The target is the twitching motility protein PilT.

Target sequence: MVGIICGQKGKGKTKFLLEQANEAAEKSNGSVVYLDKSSKHMFELNNKIRLINMKEYPIDSYDGVVGFISGLLSGNHDIDNVFFDNFLKVAGVEDDTSKISDFISVLDKVGGSDVKFTVCICLDKSELPDDVLDKITVAC

Starting nanobody (VHH), numbered sequentially along the chain: QLQLVESGGGLVQAGGSMRLSCAASGTSLIYGMGWHRQAPGKQRELVAKIIAGEPDYDDSVKGRFTISRDNTKNTVYLQMNSLKVEDTAVYYCAAIVGPGFYLLYWGQGTQVTVSS

Predicted structure:
């Protein structure tokens, strides 16, 4: 299951992501993971949330991100929510909208029914592929 | 295992000053330290943080509060000046342990009461 928070840079996407992550941590019986390119938001997260700073790993490609997430979930079966800030930038796919659809589909398959992904995409709703529009939960 | 021990709280008159201290022990990998507070009936909120010597503050306390860290003692301080009744809260020391999985740890809290 994948939910999208979308909007142009500076439109408050990270605020919504943090709020949803903290709400999930209060309700979850499993583990909540927050993926970001920095640790600067760590003080704003519930202390049950594990933050991973993707910048600390040599991950700079789509396949690298997919492999990292697959390994994370395979090693940690208690994860039920993954929150992902700066999604397109981490994966290096900012300039190719066809990769957005593929990536969302991959996350949906990898997570199945057991893991919910919530991702921030730094694009306006009008810039997203039609086939992911039904996954948008917040448009900034 | 990380332990955070706050000190310095108590009763103070509005307009007064107070200094909180928090000592961290039990791990060497403290990425950052900070302070949260929780007023009665309100959610816990970040007051100030310091990471790599760079302080950052909530707007409600800018210019009145100063955070500092003594890395040789793994101790963080919060100097609170020009205190207001609305600063009344339990103040919690916080520390971020990393790298790898980053985790936030809390102290037990210390009460600060500002009387008019």
């Amino acid at each position: 299951m994948v939910g999208i928070i979308c909007g142009q840079k500076g439109k408050g996407k990270t605020k919504f992501l943090l709020e949803q992550a903290n709400e999930a941590a209060e309700k979850s019986n499993g583990s909540v993971v927050y993926l970001d390119k920095s640790s600067k938001h760590m003080f704003e997260l519930n202390n049950k949330i594990r933050l991973i700073n993707m910048k600390e790993y040599p991950i700079d490609s789509y396949d690298g991100v997919v492999g990292f997430i697959s390994g994370l979930l395979s090693g940690n079966h208690d994860i039920d929510n993954v929150f992902f800030d700066n999604f397109l930038k981490v994966a290096g796919v900012e300039d190719d909208t066809s990769k957005i659809s593929d990536f969302i589909s991959v996350l949906d398959k990898v997570g199945g029914s057991d893991v919910k992904f919530t991702v921030c995409i730094c694009l306006d709703k009008s810039e997203l592929p039609d086939d992911v529009l039904d996954k948008i939960t917040v448009a900034c | 295992q990380l332990q955070l021990v706050e000190s310095g709280g108590g009763l103070v008159q509005a307009g007064g000053s107070m200094r909180l201290s928090c000592a961290a022990s039990g791990t060497s990998l403290i990425y950052g330290m900070g302070w949260h507070r929780q007023a009665p009936g309100k959610q816990r909120e970040l007051v100030a943080k310091i990471i790599a010597g760079e302080p950052d503050y909530d707007d409600s306390v800018k210019g009145r509060f100063t955070i500092s860290r003594d890395n040789t003692k793994n101790t963080v301080y919060l100097q609170m000046n020009s205190l207001k009744v609305e600063d009344t809260a339990v103040y919690y020391c916080a520390a971020i342990v990393g790298p790898g999985f980053y985790l936030l740890y809390w102290g037990q809290g210390t009460q600060v009461t500002v009387s008019s």

All structures and binding effects described here are computed predictions; none is measured.

## Step 1: K49Y/F101I

The K49Y/F101I substitutions enhance predicted affinity for the target. In CDR2, Y49 keeps the lysine's contact with target F43 but loses its hydrogen bond to the target K40 backbone. In CDR3, I101 lies against target R50, where F101 also reached I52. Binder I51, G100 and L104 gain contacts with target K40, E56 and M42, respectively. Neither substitution can be credited alone, and both enter the parent sequence.

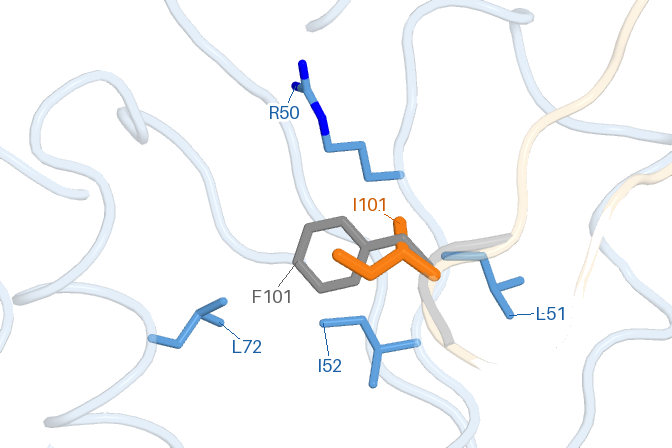
F101I near target R50, L51 and I52, with the old side chain gray, the new one orange and target residues blue. These views use one predicted model apiece and draw its polar contacts as dashes; the text follows the consensus of the predictions, so the two can differ.

## Step 2: Y102T

Carrying Y102T, the binder is greatly impaired in predicted binding relative to the parent sequence. Y102 in CDR3 touches target S39, M42, L51 and E56, hydrogen-bonds to E56, and pairs backbone to backbone with strand residue L51. The variant cannot be placed reliably on the target. Threonine is probably too short to span this patch, and Y102 stays.

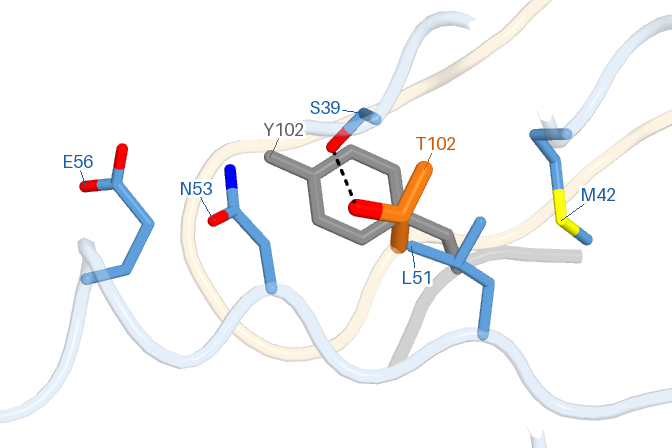
Y102T among target S39, M42, L51, N53 and E56.

## Step 3: G100N/Y102R

Modelled binding after G100N/Y102R is far worse than that of the parent sequence. The binder's G100 backbone hydrogen-bonds to target E56 in the parent, but the variant yields no dependable complex. Losing the tyrosine may be enough, given step 2, though losing glycine's flexibility could contribute. Both are dropped.

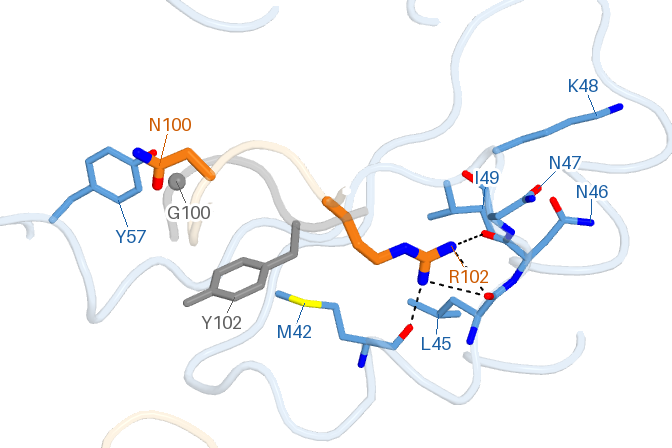
G100N/Y102R with target M42, N47, I49 and Y57.

## Step 4: Y49G/I96V

The Y49G/I96V variant is predicted to bind about as strongly as the parent sequence. G49 only grazes target F43, while V96 in CDR3 retains the isoleucine's contacts with target M42 and F43. Binder I51 and L104 lose touch with target K40 and M42. Opposing effects may cancel, but the pair does not separate them. The parent stands.

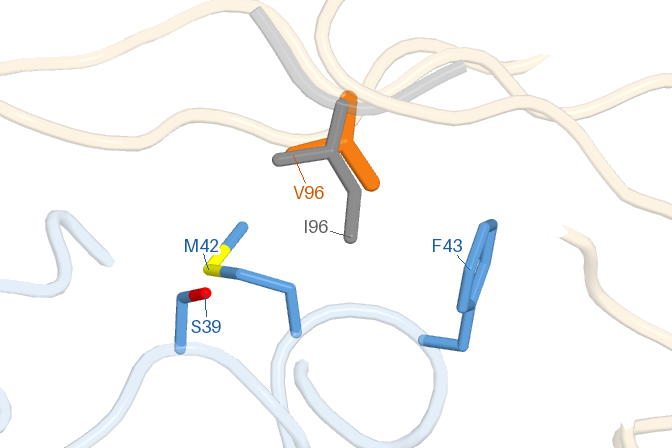
I96V beside target S39, M42 and F43.

## Step 5: I96A

The binder receives I96A, and the computed outcome for binding is a large improvement. A96 still meets target F43 but no longer M42, and binder I51 and L104 again lose their contacts with target K40 and M42. These losses do not explain the gain. One inference is that a branched side chain crowds this target helix, whereas a methyl group lets it settle. A96 joins the parent sequence.

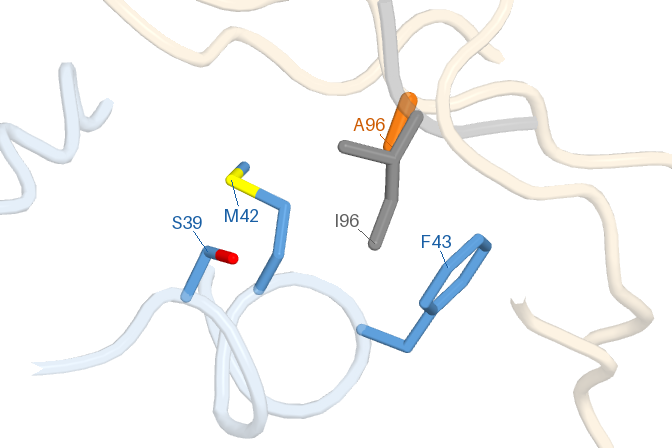
I96A beside target S39, M42 and F43.

## Step 6: Y31L/L103R

The Y31L/L103R substitutions reduce predicted affinity. In CDR1, L31 gives up the tyrosine's packing and hydrogen bond with target S39. In CDR3, R103 lies against target R50 as the leucine did, but brings positive charges together. Repulsion is a plausible cause, though it is not isolated here. The pair is dropped.

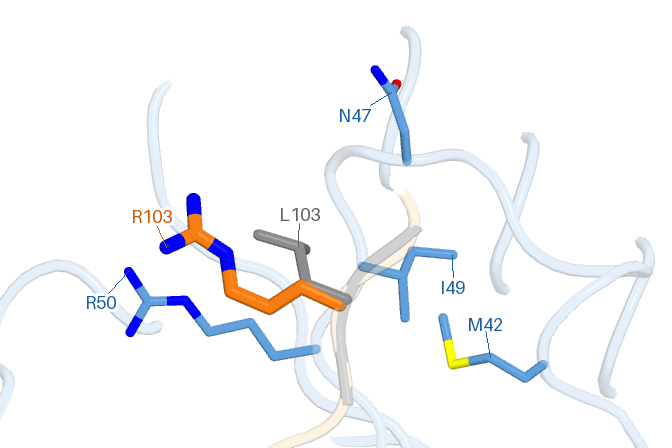
L103R near target N47, I49 and R50.

## Step 7: V97A

With V97A, the binder is severely impaired in modelled binding. Neither valine nor alanine at this CDR3 position makes a lasting target contact, so the interface offers no explanation. Valine may support the loop's shape from within, and it is retained.

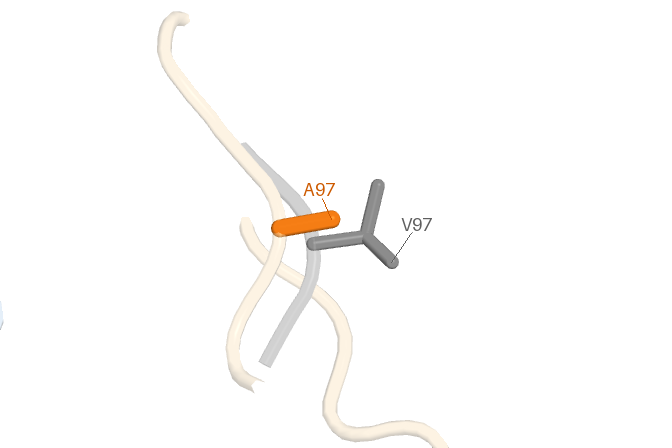
V97A, with no target residue near enough to draw.

## Step 8: L29F/Y31L

Predicted binding after L29F/Y31L is better than that of the parent sequence. Binder position 29 has no steady target contact before or after, and L31 merely brushes target S39, without the tyrosine's hydrogen bond. Elsewhere, binder Y49 gains a hydrogen bond to the target K40 backbone, and the G100 backbone switches its bond from target E56 to Y57. Binder L104 regains target M42, while Y102 leaves target S39. The CDR1 pair may therefore act indirectly, by adjusting how the binder sits. Both are carried forward.

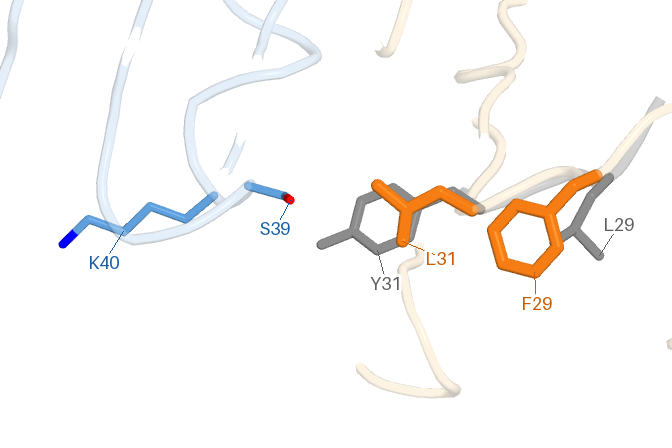
L29F/Y31L with target S39 and K40.

## Step 9: Y49W

The Y49W variant is expected to bind far less strongly than the parent sequence. W49 still rests against target F43, but the hydrogen bond to the target K40 backbone is gone. Since step 1 improves while losing such a bond, the bulk of the indole may matter as well. Y49 stays.

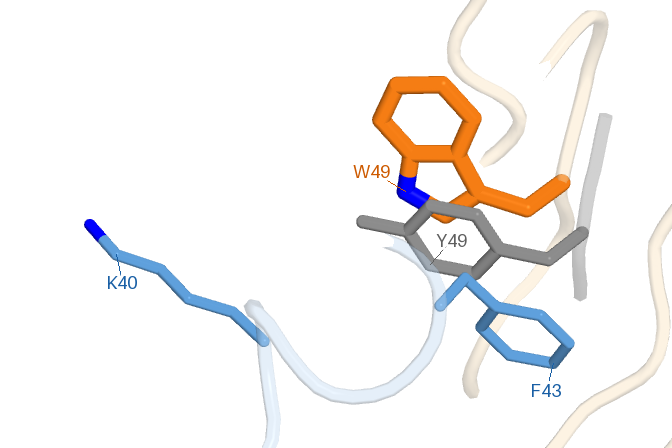
Y49W beside target K40 and F43.

## Step 10: I101H

I101H is introduced, and the outcome is a steep decline in predicted binding. In the current parent, I101 lies against target R50 and I52; with histidine, no trustworthy binding arrangement emerges. A polar ring probably suits this strand surface less well than an aliphatic side chain. The substitution is dropped.

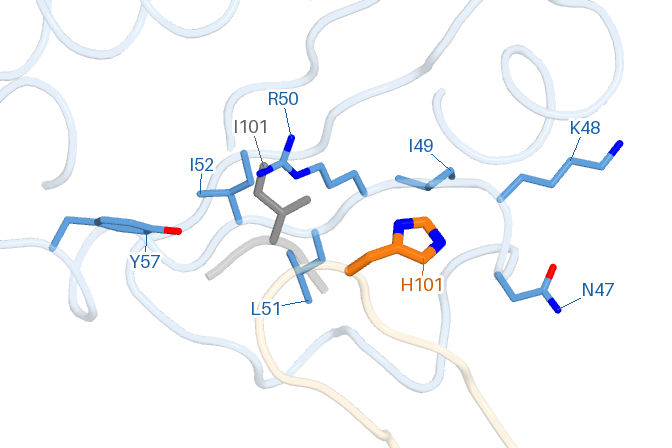
I101H with target R50, L51, I52 and Y57.

## Step 11: I101F

The I101F substitution, which restores the starting residue, reduces computed affinity. F101 keeps target R50 but misses I52, and binder L104 loses target M42. Hydrophobicity alone seems insufficient here, with isoleucine's shape fitting better than either ring tried. I101 remains.

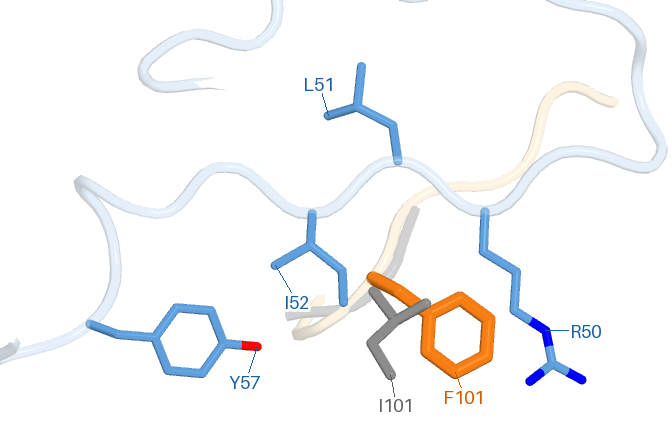
I101F near target R50, L51, I52 and Y57.

## Step 12: L31F/G32F

Carrying L31F/G32F, the binder is heavily impaired in predicted binding. The parent's L31 and G32 only skim target S39 and F43, respectively, and the variant's position on the target is uncertain. The added rings may crowd the interface or distort CDR1. Neither is kept.

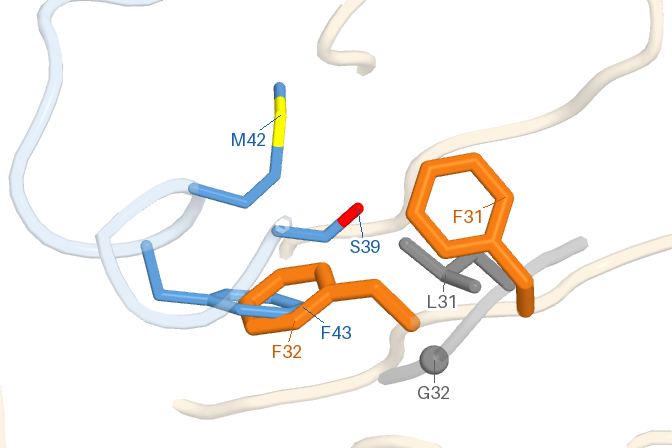
L31F/G32F laid onto the earlier design's pose, with target S39, M42 and F43.

## Step 13: M33L

Computed binding after M33L is about on par with that of the parent sequence. Both side chains make only marginal contact with target F43, consistent with a conservative hydrophobic exchange having little effect. The parent keeps M33.

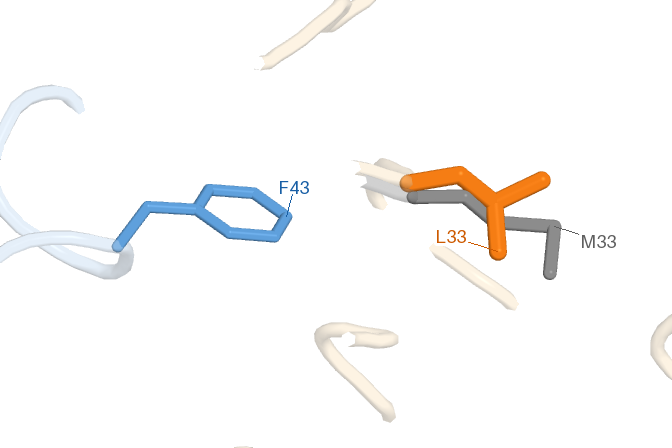
M33L near target F43.

## Step 14: Y102V/L103I

The Y102V/L103I variant is predicted to bind much less strongly than the parent sequence. Its contacts cannot be assigned with confidence. Valine lacks the reach and hydroxyl of Y102, which spans target M42, L51 and E56, so the result echoes steps 2 and 3. Any effect of I103 beside target R50 is inseparable from this. Both are dropped.

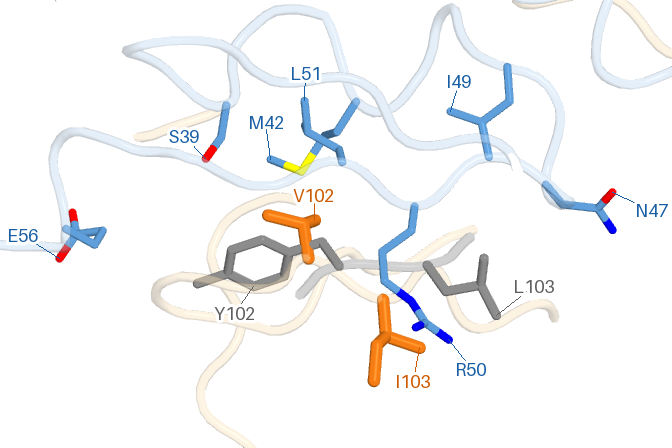
Y102V/L103I with target M42, R50, L51 and E56.

## Step 15: L104Y

The binder receives L104Y, and modelled binding declines sharply. L104 in CDR3 nestles among target M42, F43 and N47, whereas the tyrosine variant finds no reliable placement. A longer ring with a polar tip probably overfills this space. L104 stays.

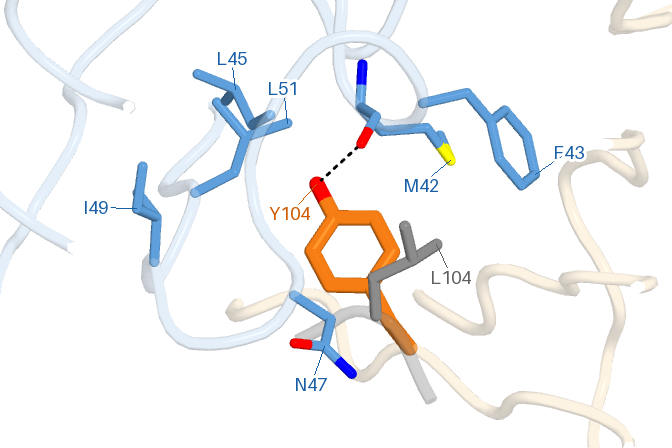
L104Y among target M42, F43, L45 and N47.

## Step 16: Y49K/L103P

The Y49K/L103P substitutions greatly reduce predicted affinity, leaving no well-defined complex. K49 removes the ring that meets target F43. P103 replaces the leucine against target R50 and may distort the backbone where binder Y102 pairs with target L51. Either could be responsible, and neither is kept.

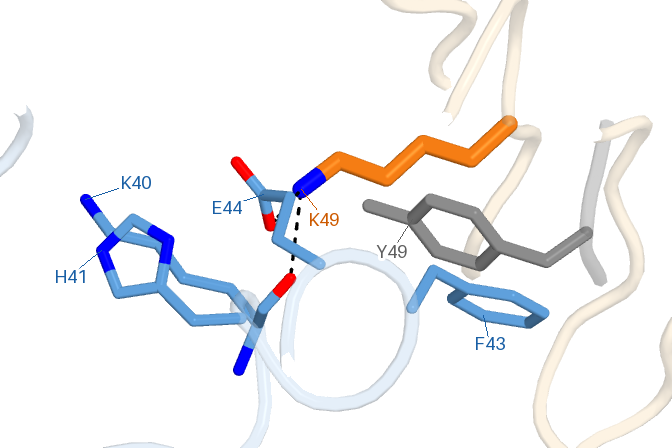
Y49K near target K40, H41, F43 and E44.

## Step 17: Y49F/I51D

With Y49F/I51D, the binder is strongly impaired in computed binding, and its docking is unresolved. F49 lacks the hydroxyl available to bond with the target K40 backbone, while D51 puts a charge where isoleucine covered target F43. Both could be costly, but their shares are unknown. The parent sequence is unchanged.

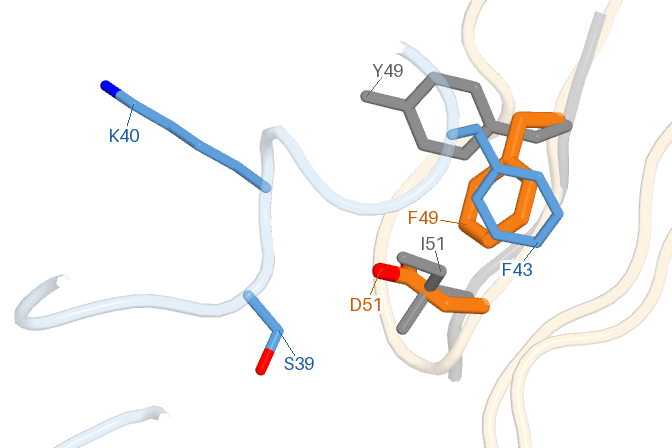
Y49F/I51D laid onto the earlier design's pose, with target S39, K40 and F43.

## Step 18: A96V

Predicted binding after A96V is far worse than that of the parent sequence. V96 touches target M42 and F43, as A96 now does, and binder I51 gains target K40. However, binder Y49 and G100 lose their hydrogen bonds to target K40 and Y57, and Y102 loses target M42. Together with step 5, this suggests that extra bulk here displaces the surrounding interface. The neutral step 4 is compatible, since it exchanges one branched residue for another. A96 stays.

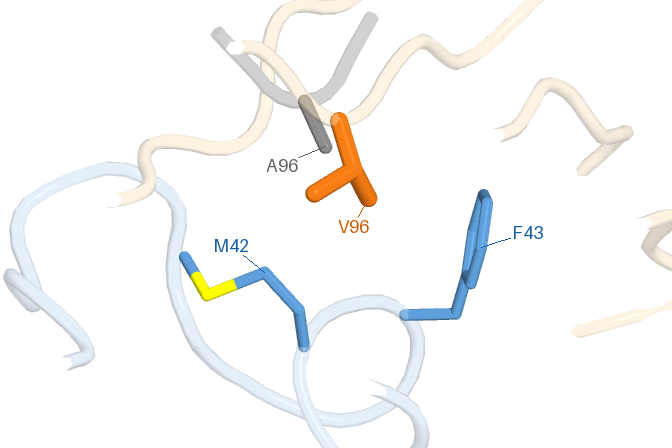
A96V beside target M42 and F43.

## The resulting design

The best design is the parent sequence from step 8, carrying L29F/Y31L/K49Y/I96A/F101I. It is predicted to bind far better than the starting nanobody, with moderate confidence in the modelled interface.

Final sequence: QLQLVESGGGLVQAGGSMRLSCAASGTSFILGMGWHRQAPGKQRELVAYIIAGEPDYDDSVKGRFTISRDNTKNTVYLQMNSLKVEDTAVYYCAAAVGPGIYLLYWGQGTQVTVSS

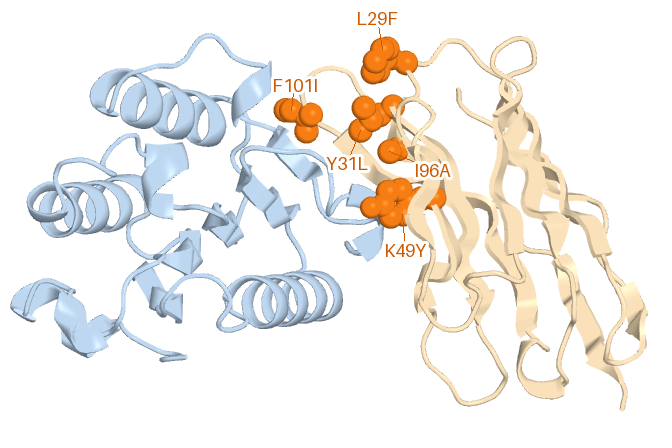
The final complex, with the target pale blue, the binder pale orange and side chains that differ from the start as orange spheres.

## What the predictions favor

The predictions favor a snug, largely hydrophobic pocket for target F43, formed by binder L46, Y49, I51, A94, A96 and L104. Single substitutions support alanine over branched residues at 96, tyrosine over tryptophan at 49, and leucine over tyrosine at 104. In the binder framework, H36 hydrogen-bonds to the target F43 backbone and W106 meets target N47, though neither is varied.

Along the target strand from R50 to I52, they favor a CDR3 with isoleucine at 101 and tyrosine at 102, which pairs with the target L51 backbone and hydrogen-bonds to target E56. Every variant lacking Y102 fares far worse. Binder G100 and L103 appear worth keeping and F29/L31 helps, although that evidence comes only from paired substitutions.

The predictions disfavor added bulk around target F43 and trimming binder V97, despite its lack of steady target contact. More tentatively, they argue against aspartate at binder position 51, arginine or proline at 103, and phenylalanines at both 31 and 32.